The starting design is an antibody Fv set against bacterial bL21, a protein of the large ribosomal subunit.

Target sequence: MAKNISTMPQFDHYAIFKTGGKQYQALEGKTIAIEKLNAQQGEIVTFDTVLLRKVDNKVEIGQPYLQSTIKAIVVKHDKGPKIVVFKFKRRKKYRKKTGHRQLMTIIRVQSI

Starting design: VH: EVQLVQSGPELKKPGASVKVSCKASGYTFTDYFMNWVRQAPGQGLEWMGWINTDTGRPTYADDFKGRFVFSLDTSVSTAYLQISSLKAEDTAVYYCERENYPSNWGQGTLVTVSS VL: DIQVTQSPSSLSASVGDRVTITCITSTDAMGLINWYQQKPGKVPKLLISGADSLQPGVPSRFSGSGSGTDFTLTISSLQPEDVATYYCLQINDEGDTFGQGTKVEIK

Predicted starting complex, target first:
């Protein structure tokens, strides 16, 4: 359900960056959960491993990284969603759940 | 020490305009969004929106799209709220608040709209 | 539309009482709940961030808890200086939403 530029201006502005061995999509003003950082709540953090940036329908692709940086603010640290492990052996159609939560940092993206 | 200092109280007639200022100090102004919050007399807090102080891009809550305009002058680390075509129901205290942790609030600006 | 509902809307308790205020969100808040205190005639003050992180300088009698859509602010032993209106705030991707507030008074 995409809207035109006049009603959803943020839709076409994002970046892809890498931290903690994983890639994330950053949109201005939005929160994302990433691999835990050693940073305090309210601290400004920057990411310089920017792989791709789209602004005003202009796409830049890093080789390997762009010169731009992403700024974000640390909102909180938390455990991520439980990862449910199912065993699939004979007579294992009943599902046993074992919980594991990764340590995560929730950030709000300030600029891309 | 983070400080947000707002302009003084305003008394206006219906149909006029007002511009409230919020001067920030003690931190890098462009690193944090600036929120605007309204509180009508005897009422609760209402989030009006924020402005990205790095890009100048505002976001408004649905009830505040139209007559309410956020703006900046980054050279003096100041955010502005302008309200046009003032109505009596715009009578309220308007706060600026630096987003997120730690949260810092301006002292509030009373805007009174009466005939 | 995201809605944030506090209960009760007001309460009256004695000094030393345990006070509990709840905040119910219409969507999973992911623990992104702040609690603010507003004393009469004063600006709001952040007490608890991220559902359970006590802010510096806030007395330890204040605590926050909850997950999903249900969150609680607790005052373990109410003091006279705690007379205020308390607000929860849900932080969302497209903005923030305040609860309607809970007025706390001393009997």
């Amino acid at each position: 359900m995409a809207k035109n530029i006049s009603t959803m201006p943020q839709f076409d502005h994002y970046a892809i960056f890498k931290t903690g061995g994983k890639q994330y999509q950053a949109l201005e003003g939005k929160t994302i959960a990433i691999e835990k950082l050693n940073a305090q709540q309210g601290e400004i953090v920057t990411f310089d491993t920017v792989l791709l940036r789209k602004v005003d329908n202009k796409v830049e692709i890093g080789q390997p990284y762009l010169q731009s940086t992403i700024k974000a603010i640390v909102v909180k640290h938390d455990k991520g969603p439980k990862i449910v492990v199912f065993k699939f052996k004979r007579r294992k159609k009943y599902r046993k759940k074992t919980g594991h939560r990764q340590l995560m940092t929730i950030i709000r993206v300030q600029s891309i | 020490e983070v400080q947000l200092v707002q302009s003084g109280p305003e008394l206006k007639k219906p149909g006029a305009s007002v511009k409230v200022s919020c001067k920030a100090s003690g931190y890098t102004f462009t690193d944090y969004f600036m929120n605007w919050v309204r509180q009508a007399p005897g009422q609760g807090l209402e989030w009006m929106g924020w402005i990205n102080t790095d890009t100048g891009r505002p976001t408004y809550a649905d009830d505040f799209k139209g007559r309410f305009v956020f703006s900046l002058d980054t050279s003096v680390s100041t955010a502005y709220l302008q309200i046009s075509s003032l109505k009596a129901e715009d009578t309220a205290v308007y706060y600026c608040e630096r987003e997120n942790y730690p949260s810092n609030w301006g002292q509030g600006t009373l805007v009174t709209v009466s005939s | 539309d995201i809605q944030v509902t506090q209960s009760p809307s007001s309460l009256s308790a004695s000094v030393g009482d345990r006070v509990t205020i709840t905040c119910i969100t219409s969507t999973d808040a992911m623990g992104l709940i702040n609690w603010y205190q507003q004393k009469p005639g004063k600006v709001p003050k952040l007490l608890i961030s991220g559902a359970d992180s006590l802010q510096p300088g806030v007395p330890s009698r204040f605590s926050g808890s909850g997950s999903g859509t249900d969150f609680t602010l607790t005052i373990s032993s109410l003091q006279p200086e705690d007379v205020a209106t308390y607000y929860c705030l849900q932080i969302n991707d497209e903005g923030d939403t305040f609860g309607q507030g809970t007025k706390v008074e001393i009997k």

Binder residues carry H: or L: for the heavy or light chain, and target residues have no prefix. Numbering runs sequentially along each chain, not by an antibody scheme. All structures and outcomes here come from computation, and none is measured.

The Fv lies across several strands and neighboring loops. CDR-H2 surrounds E28 with H:N52, H:T55 and H:R57, while H:D31 and H:D54 form salt bridges with K71. H:Y32 rests on I44 and I73, and H:F33 on G29 and Q110. In CDR-H3, H:E99 pairs with R108, and H:Y101 covers Q41, G42 and V75. The light chain reaches K30, T31, Q41, K76, I106 and R108. This design is the first baseline, the best so far, on which the next mutation is made.

Trial 1 makes H:N52I in CDR-H2, where the asparagine hydrogen-bonds to E28 and the Q110 backbone. The variant is predicted to behave as a binder equivalent to the baseline, which stays. Isoleucine lies against E28 without those bonds, and H:T55 also loses its bond to E28. Nonpolar contact may make up for the lost polar interactions.

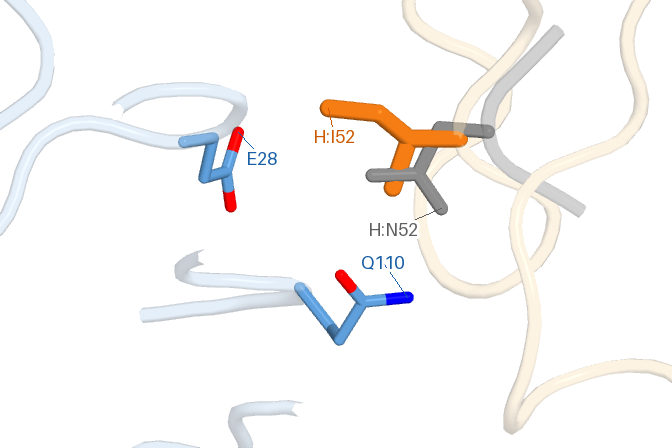
H:N52I beside E28 and Q110, with the old side chain gray, the new one orange and target residues blue. Throughout, dashed lines are the polar contacts of just the one model drawn; the text goes by what most predictions agree on, which may be fewer bonds.

Trial 2 makes L:S53T in CDR-L2, where serine only grazes Q41. Modelled binding holds, and the mutation is not carried forward. Threonine sits more fully against Q41, but a methyl group's worth of extra contact is probably too little to matter.

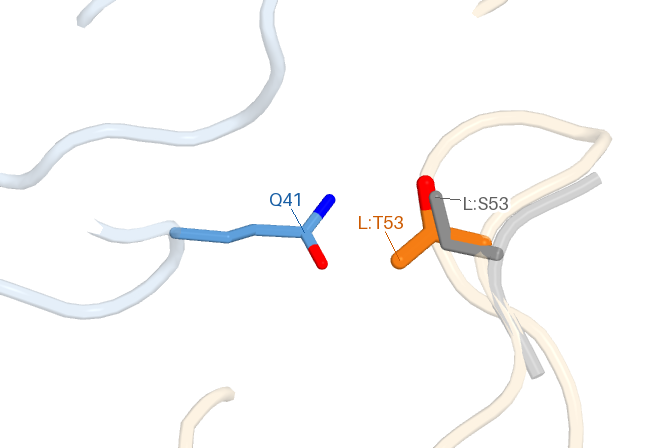
L:S53T next to Q41.

Trial 3 combines H:D31N and L:S53Q. The CDR-H1 aspartate touches I44, pairs with K71 and bonds through its backbone to Q110, while the serine skims Q41. With both mutations, the design is predicted to rank above the baseline as a binder, and it becomes the new baseline. H:N31 trades the salt bridge for a neutral hydrogen bond to K71 and keeps the other contacts. L:Q53 still hardly reaches Q41. The contacts do not explain the gain, and this trial cannot assign it to either mutation.

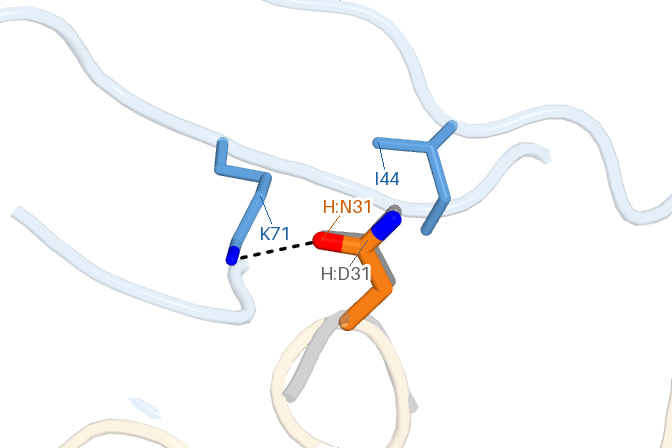
H:D31N with I44 and K71.

Trial 4 makes H:Y101W in CDR-H3, replacing the ring that covers Q41, G42 and V75. Judged against the baseline, it confers no appreciable change in computed binding, so tyrosine stays. Tryptophan retains only the Q41 contact. Its broader ring perhaps compensates there for what it gives up elsewhere.

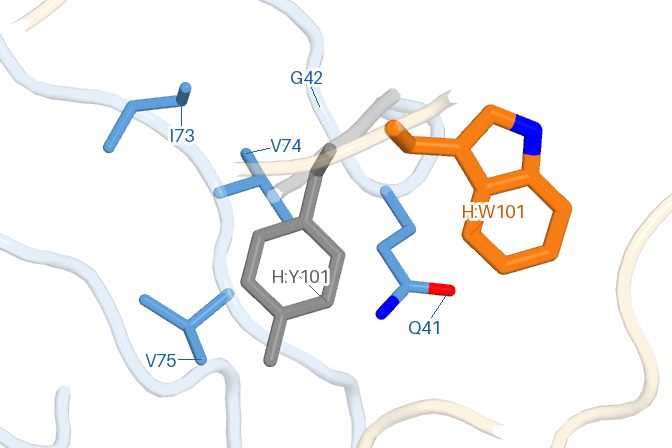
H:Y101W among Q41, G42, I73, V74 and V75.

Trial 5 makes L:L32W in CDR-L1, where leucine nestles against T31, K76 and I106. The modelled association seems to deteriorate sharply, and leucine is kept. No reliable bound arrangement emerges, so there are no new contacts to read. The rigid indole may be too bulky for the space leucine occupies.

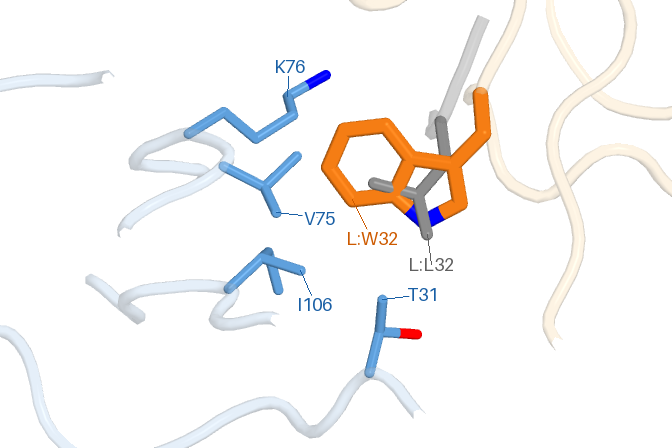
L:L32W with T31, V75, K76 and I106.

Trial 6 makes L:S49T at a framework position that hydrogen-bonds to Q41. The calculations indicate that it is neutral toward complex formation, and the baseline stands. Threonine preserves the hydroxyl and its bond, which likely accounts for the tolerance. Elsewhere, L:D93 gains a backbone bond to K30, while H:Y101 leaves Q41 and L:L32 leaves T31.

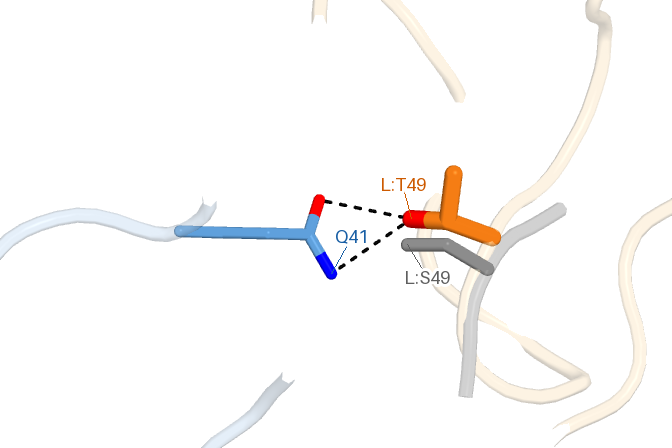
L:S49T beside Q41.

Trial 7 combines H:R57T and L:Q53Y. The CDR-H2 arginine forms a salt bridge with E28 and both touches and hydrogen-bonds to the target's H13, while the glutamine brushes Q41. The variant is predicted to behave as a severely compromised binder and is dropped. It cannot be placed on the target with confidence. Removing the positive partner of E28 is a plausible cause, but the tyrosine's effect cannot be separated from it.

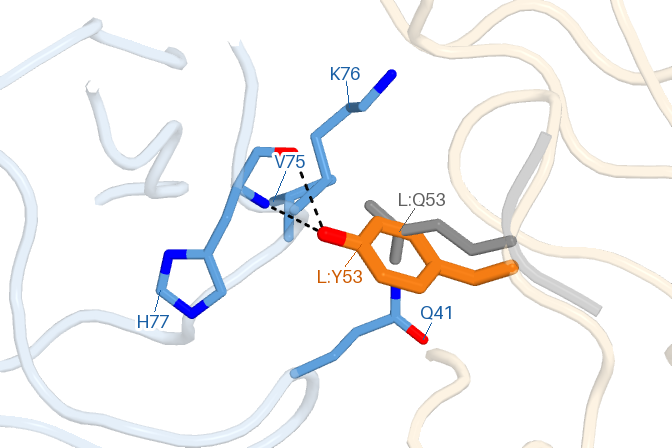
L:Q53Y with the target's Q41, V75, K76 and H77.

Trial 8 makes H:P102F in CDR-H3, where proline has no consistent contact with the target. Predicted binding improves greatly, and this becomes the baseline. Phenylalanine settles against Q41, G42 and I73, and the Fv shifts. H:F33 now meets R108, and both H:D54 and the H:T30 backbone bond to Q110. H:N31 loses its bonds to K71 and Q110, and H:Y32 leaves I44. The ring probably buries the surface offered by the glycine and the hydrophobic isoleucine, and removing proline may also let the loop adjust.

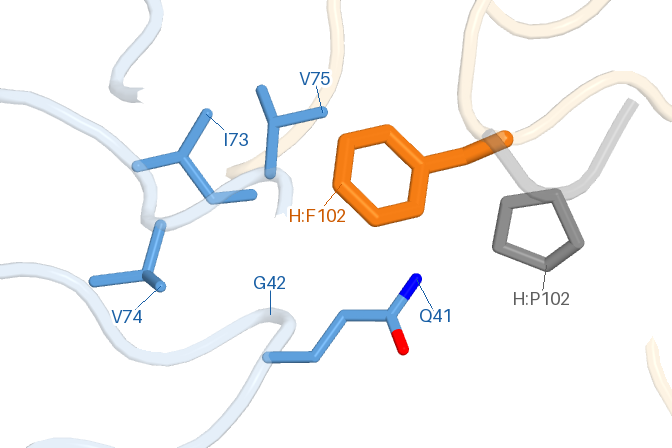
H:P102F with Q41, G42, I73, V74 and V75, the old binder laid onto the new pose.

Trial 9 makes H:N52D, replacing the amide that bonds to E28 and the Q110 backbone. The variant is expected to rank far below the baseline as a binder and is discarded. The model yields no trustworthy pose. Aspartate has nearly the same shape but lacks the amide's hydrogen-bond donor, and its negative charge probably repels E28.

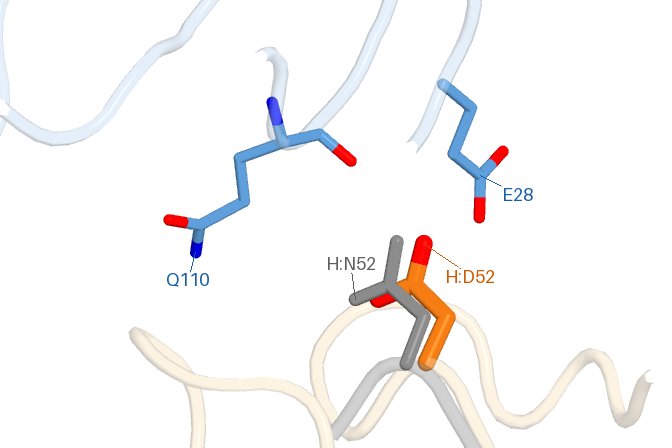
H:N52D near E28 and Q110, the variant laid onto the earlier design's pose.

Trial 10 makes H:N52S, shortening the same link between E28 and Q110. Judged against the baseline, it confers diminished predicted binding, so asparagine remains. Serine bonds to the Q110 backbone but misses E28. Nearby bonds rearrange: H:T30 and H:D54 release Q110, the H:F33 backbone engages it, H:N31 regains K71 and H:D54 turns to S111. Favorable contact with E28 seems to matter here, since the tolerated isoleucine also touches it, albeit on an earlier baseline.

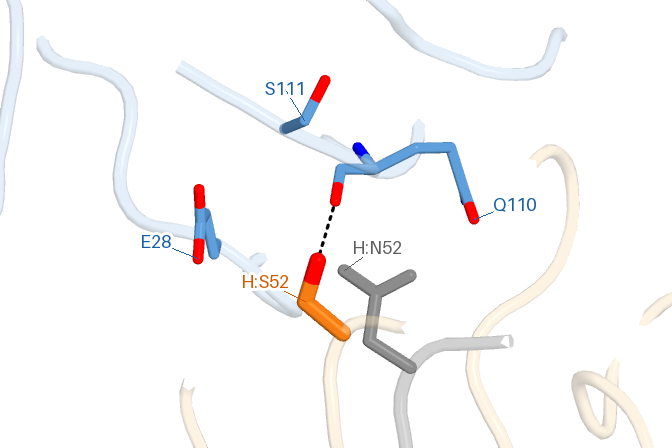
H:N52S with E28, Q110 and S111.

Trial 11 makes H:N31D, restoring the starting residue where asparagine now touches only I44. The computed association seems to deteriorate, and asparagine stays. Aspartate recovers the K71 salt bridge and the backbone bond to Q110, while H:D54 switches its bond from Q110 to S111. Stripping water from the carboxylate may cost more than the salt bridge returns. This isolates a preference for asparagine in the present baseline and suggests that it contributes to the gain in trial 3.

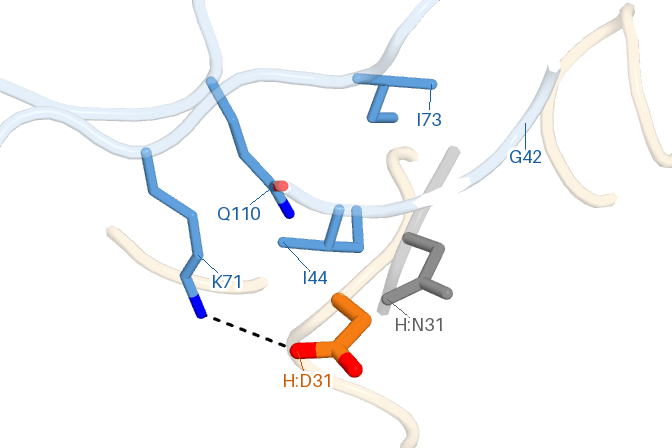
H:N31D with G42, I44, K71, I73 and Q110.

Trial 12 makes H:D54H in CDR-H2, where aspartate pairs with K71 and both touches and hydrogen-bonds to Q110. The calculations indicate that the mutation favors complex formation, and it joins the baseline. Histidine simply lies against Q110, with neither polar interaction. The contacts alone do not explain the gain, though a flat, largely neutral ring may fit the glutamine better and be easier to bury than a carboxylate.

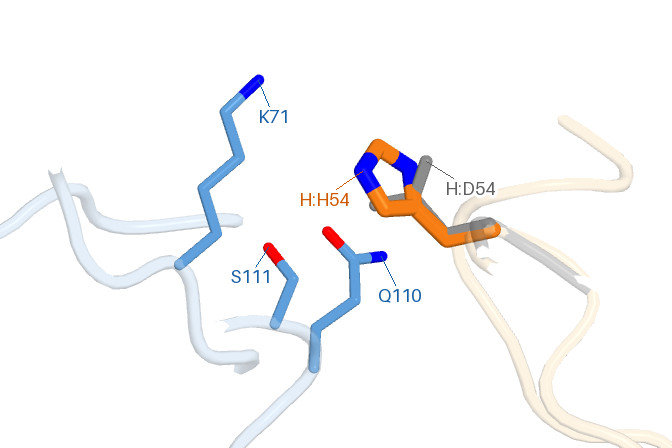
H:D54H beside K71, Q110 and S111.

Trial 13 makes L:D93Y in CDR-L3, where aspartate leans on K30. The variant is predicted to behave as a compromised binder and is set aside. Tyrosine keeps K30 and extends to the target's F11 and L27. H:W50 and H:Y101 gain contact with R108, and H:Y101 bonds to T31. However, H:T30 and H:H54 lose Q110, and H:T55 no longer rests against E28. Those heavy-chain losses may outweigh the added surface.

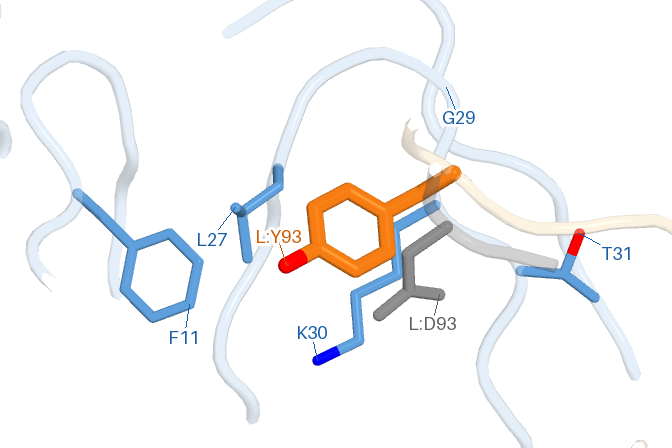
L:D93Y with the target's F11, L27, G29, K30 and T31.

Trial 14 combines H:E99W and H:F102L in CDR-H3. The glutamate pairs with R108, and the phenylalanine covers Q41, G42 and I73. Modelled binding worsens greatly, and neither mutation is kept. Tryptophan lies against I73 and R108, while leucine scarcely reaches G42. The Fv shifts, with L:G31 and L:L32 engaging K76, L:L32 leaving T31 and the H:N31 backbone bonding to Q110. Both the lost salt bridge and the lost ring could contribute, in unknown shares.

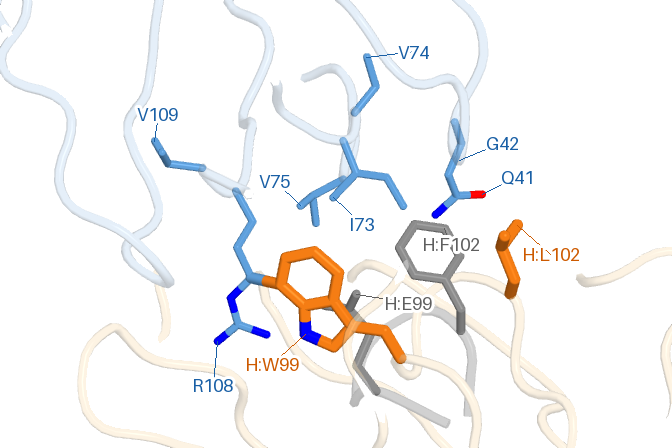
H:E99W and H:F102L with Q41, G42, I73, V74, V75, R108 and V109.

Trial 15 makes H:H54T, replacing the ring that rests on Q110. The variant is predicted to rank below the baseline as a binder, so histidine stays. Threonine makes only glancing contact with Q110 and S111, although the H:N31 backbone gains a bond to Q110. Histidine's advantage therefore probably involves its reach and shape as well as the absence of negative charge.

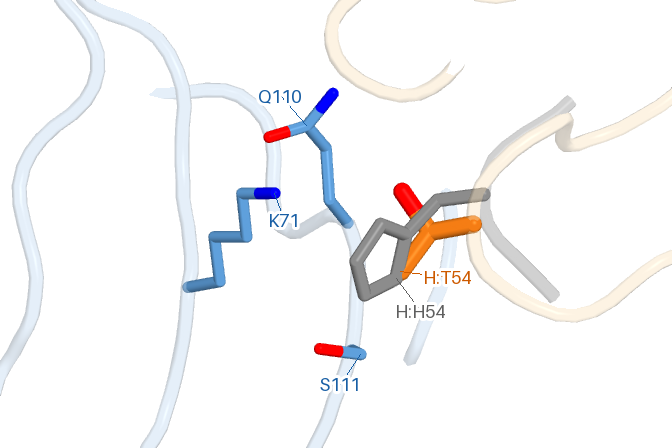
H:H54T near K71, Q110 and S111.

Trial 16 makes H:F102S at the position covering Q41, G42 and I73. Judged against the baseline, it confers greatly diminished computed binding, and phenylalanine is retained. Serine finds no lasting contact, and the Fv shifts. H:N31 regains K71, H:Y32 regains I44 and H:W50 meets R108, but H:T30 and H:H54 lose Q110 and H:F33 loses R108. Since serine and proline both fare far worse than phenylalanine, the benefit likely comes from the ring itself more than from freeing the loop.

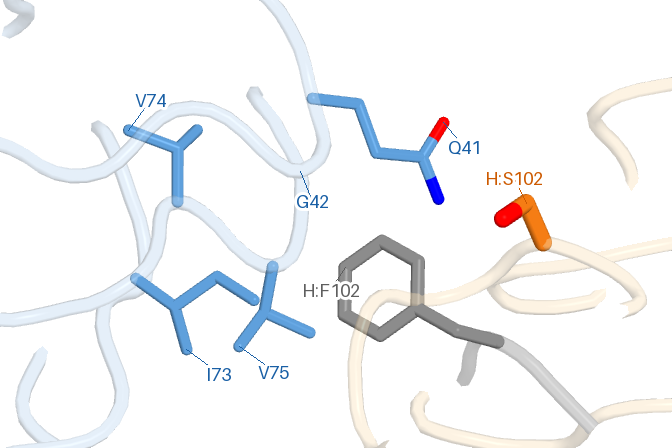
H:F102S with Q41, G42, I73, V74 and V75.

The best design is the baseline set in trial 12, carrying H:D31N, H:D54H, H:P102F and L:S53Q. Its predicted binding is far better than that of the start, and its interface is modelled with confidence.

Final design: VH: EVQLVQSGPELKKPGASVKVSCKASGYTFTNYFMNWVRQAPGQGLEWMGWINTHTGRPTYADDFKGRFVFSLDTSVSTAYLQISSLKAEDTAVYYCERENYFSNWGQGTLVTVSS VL: DIQVTQSPSSLSASVGDRVTITCITSTDAMGLINWYQQKPGKVPKLLISGADQLQPGVPSRFSGSGSGTDFTLTISSLQPEDVATYYCLQINDEGDTFGQGTKVEIK

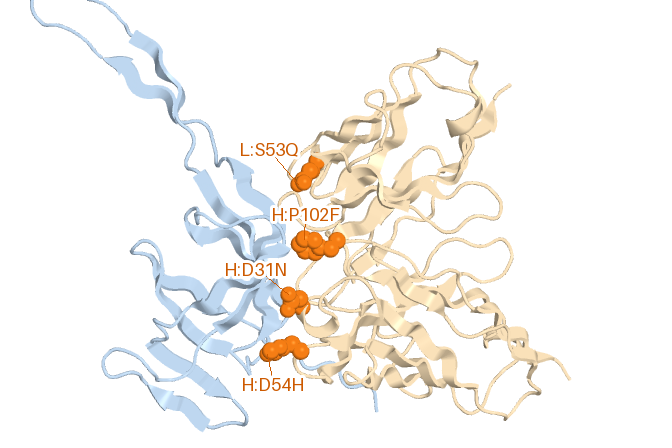
The final complex, with the target pale blue, the binder pale orange and side chains that differ from the start as orange spheres.

Against this face of bL21, the predictions most clearly favor an aromatic ring at H:102, with phenylalanine covering Q41, G42 and I73. They also favor a side chain at H:52 that reaches E28 without repelling it, as asparagine does, along with histidine at H:54 against Q110 and a neutral amide at H:31 against I44. At those last two positions, aspartate ranks lower despite forming a salt bridge with K71. The charge pairs of H:R57 with E28 and H:E99 with R108 look worth preserving, though each is changed only alongside another mutation.

The conservative substitutions at L:49, L:53 and H:101 make little predicted difference, and L:Q53 has no demonstrated benefit of its own. The predictions disfavor an acid or a short serine at H:52, threonine at H:54, and serine or proline at H:102. They also disfavor tryptophan at L:32 and tyrosine at L:93, so added aromatic bulk appears most useful where it covers target surface while preserving the heavy chain's hold on E28 and Q110.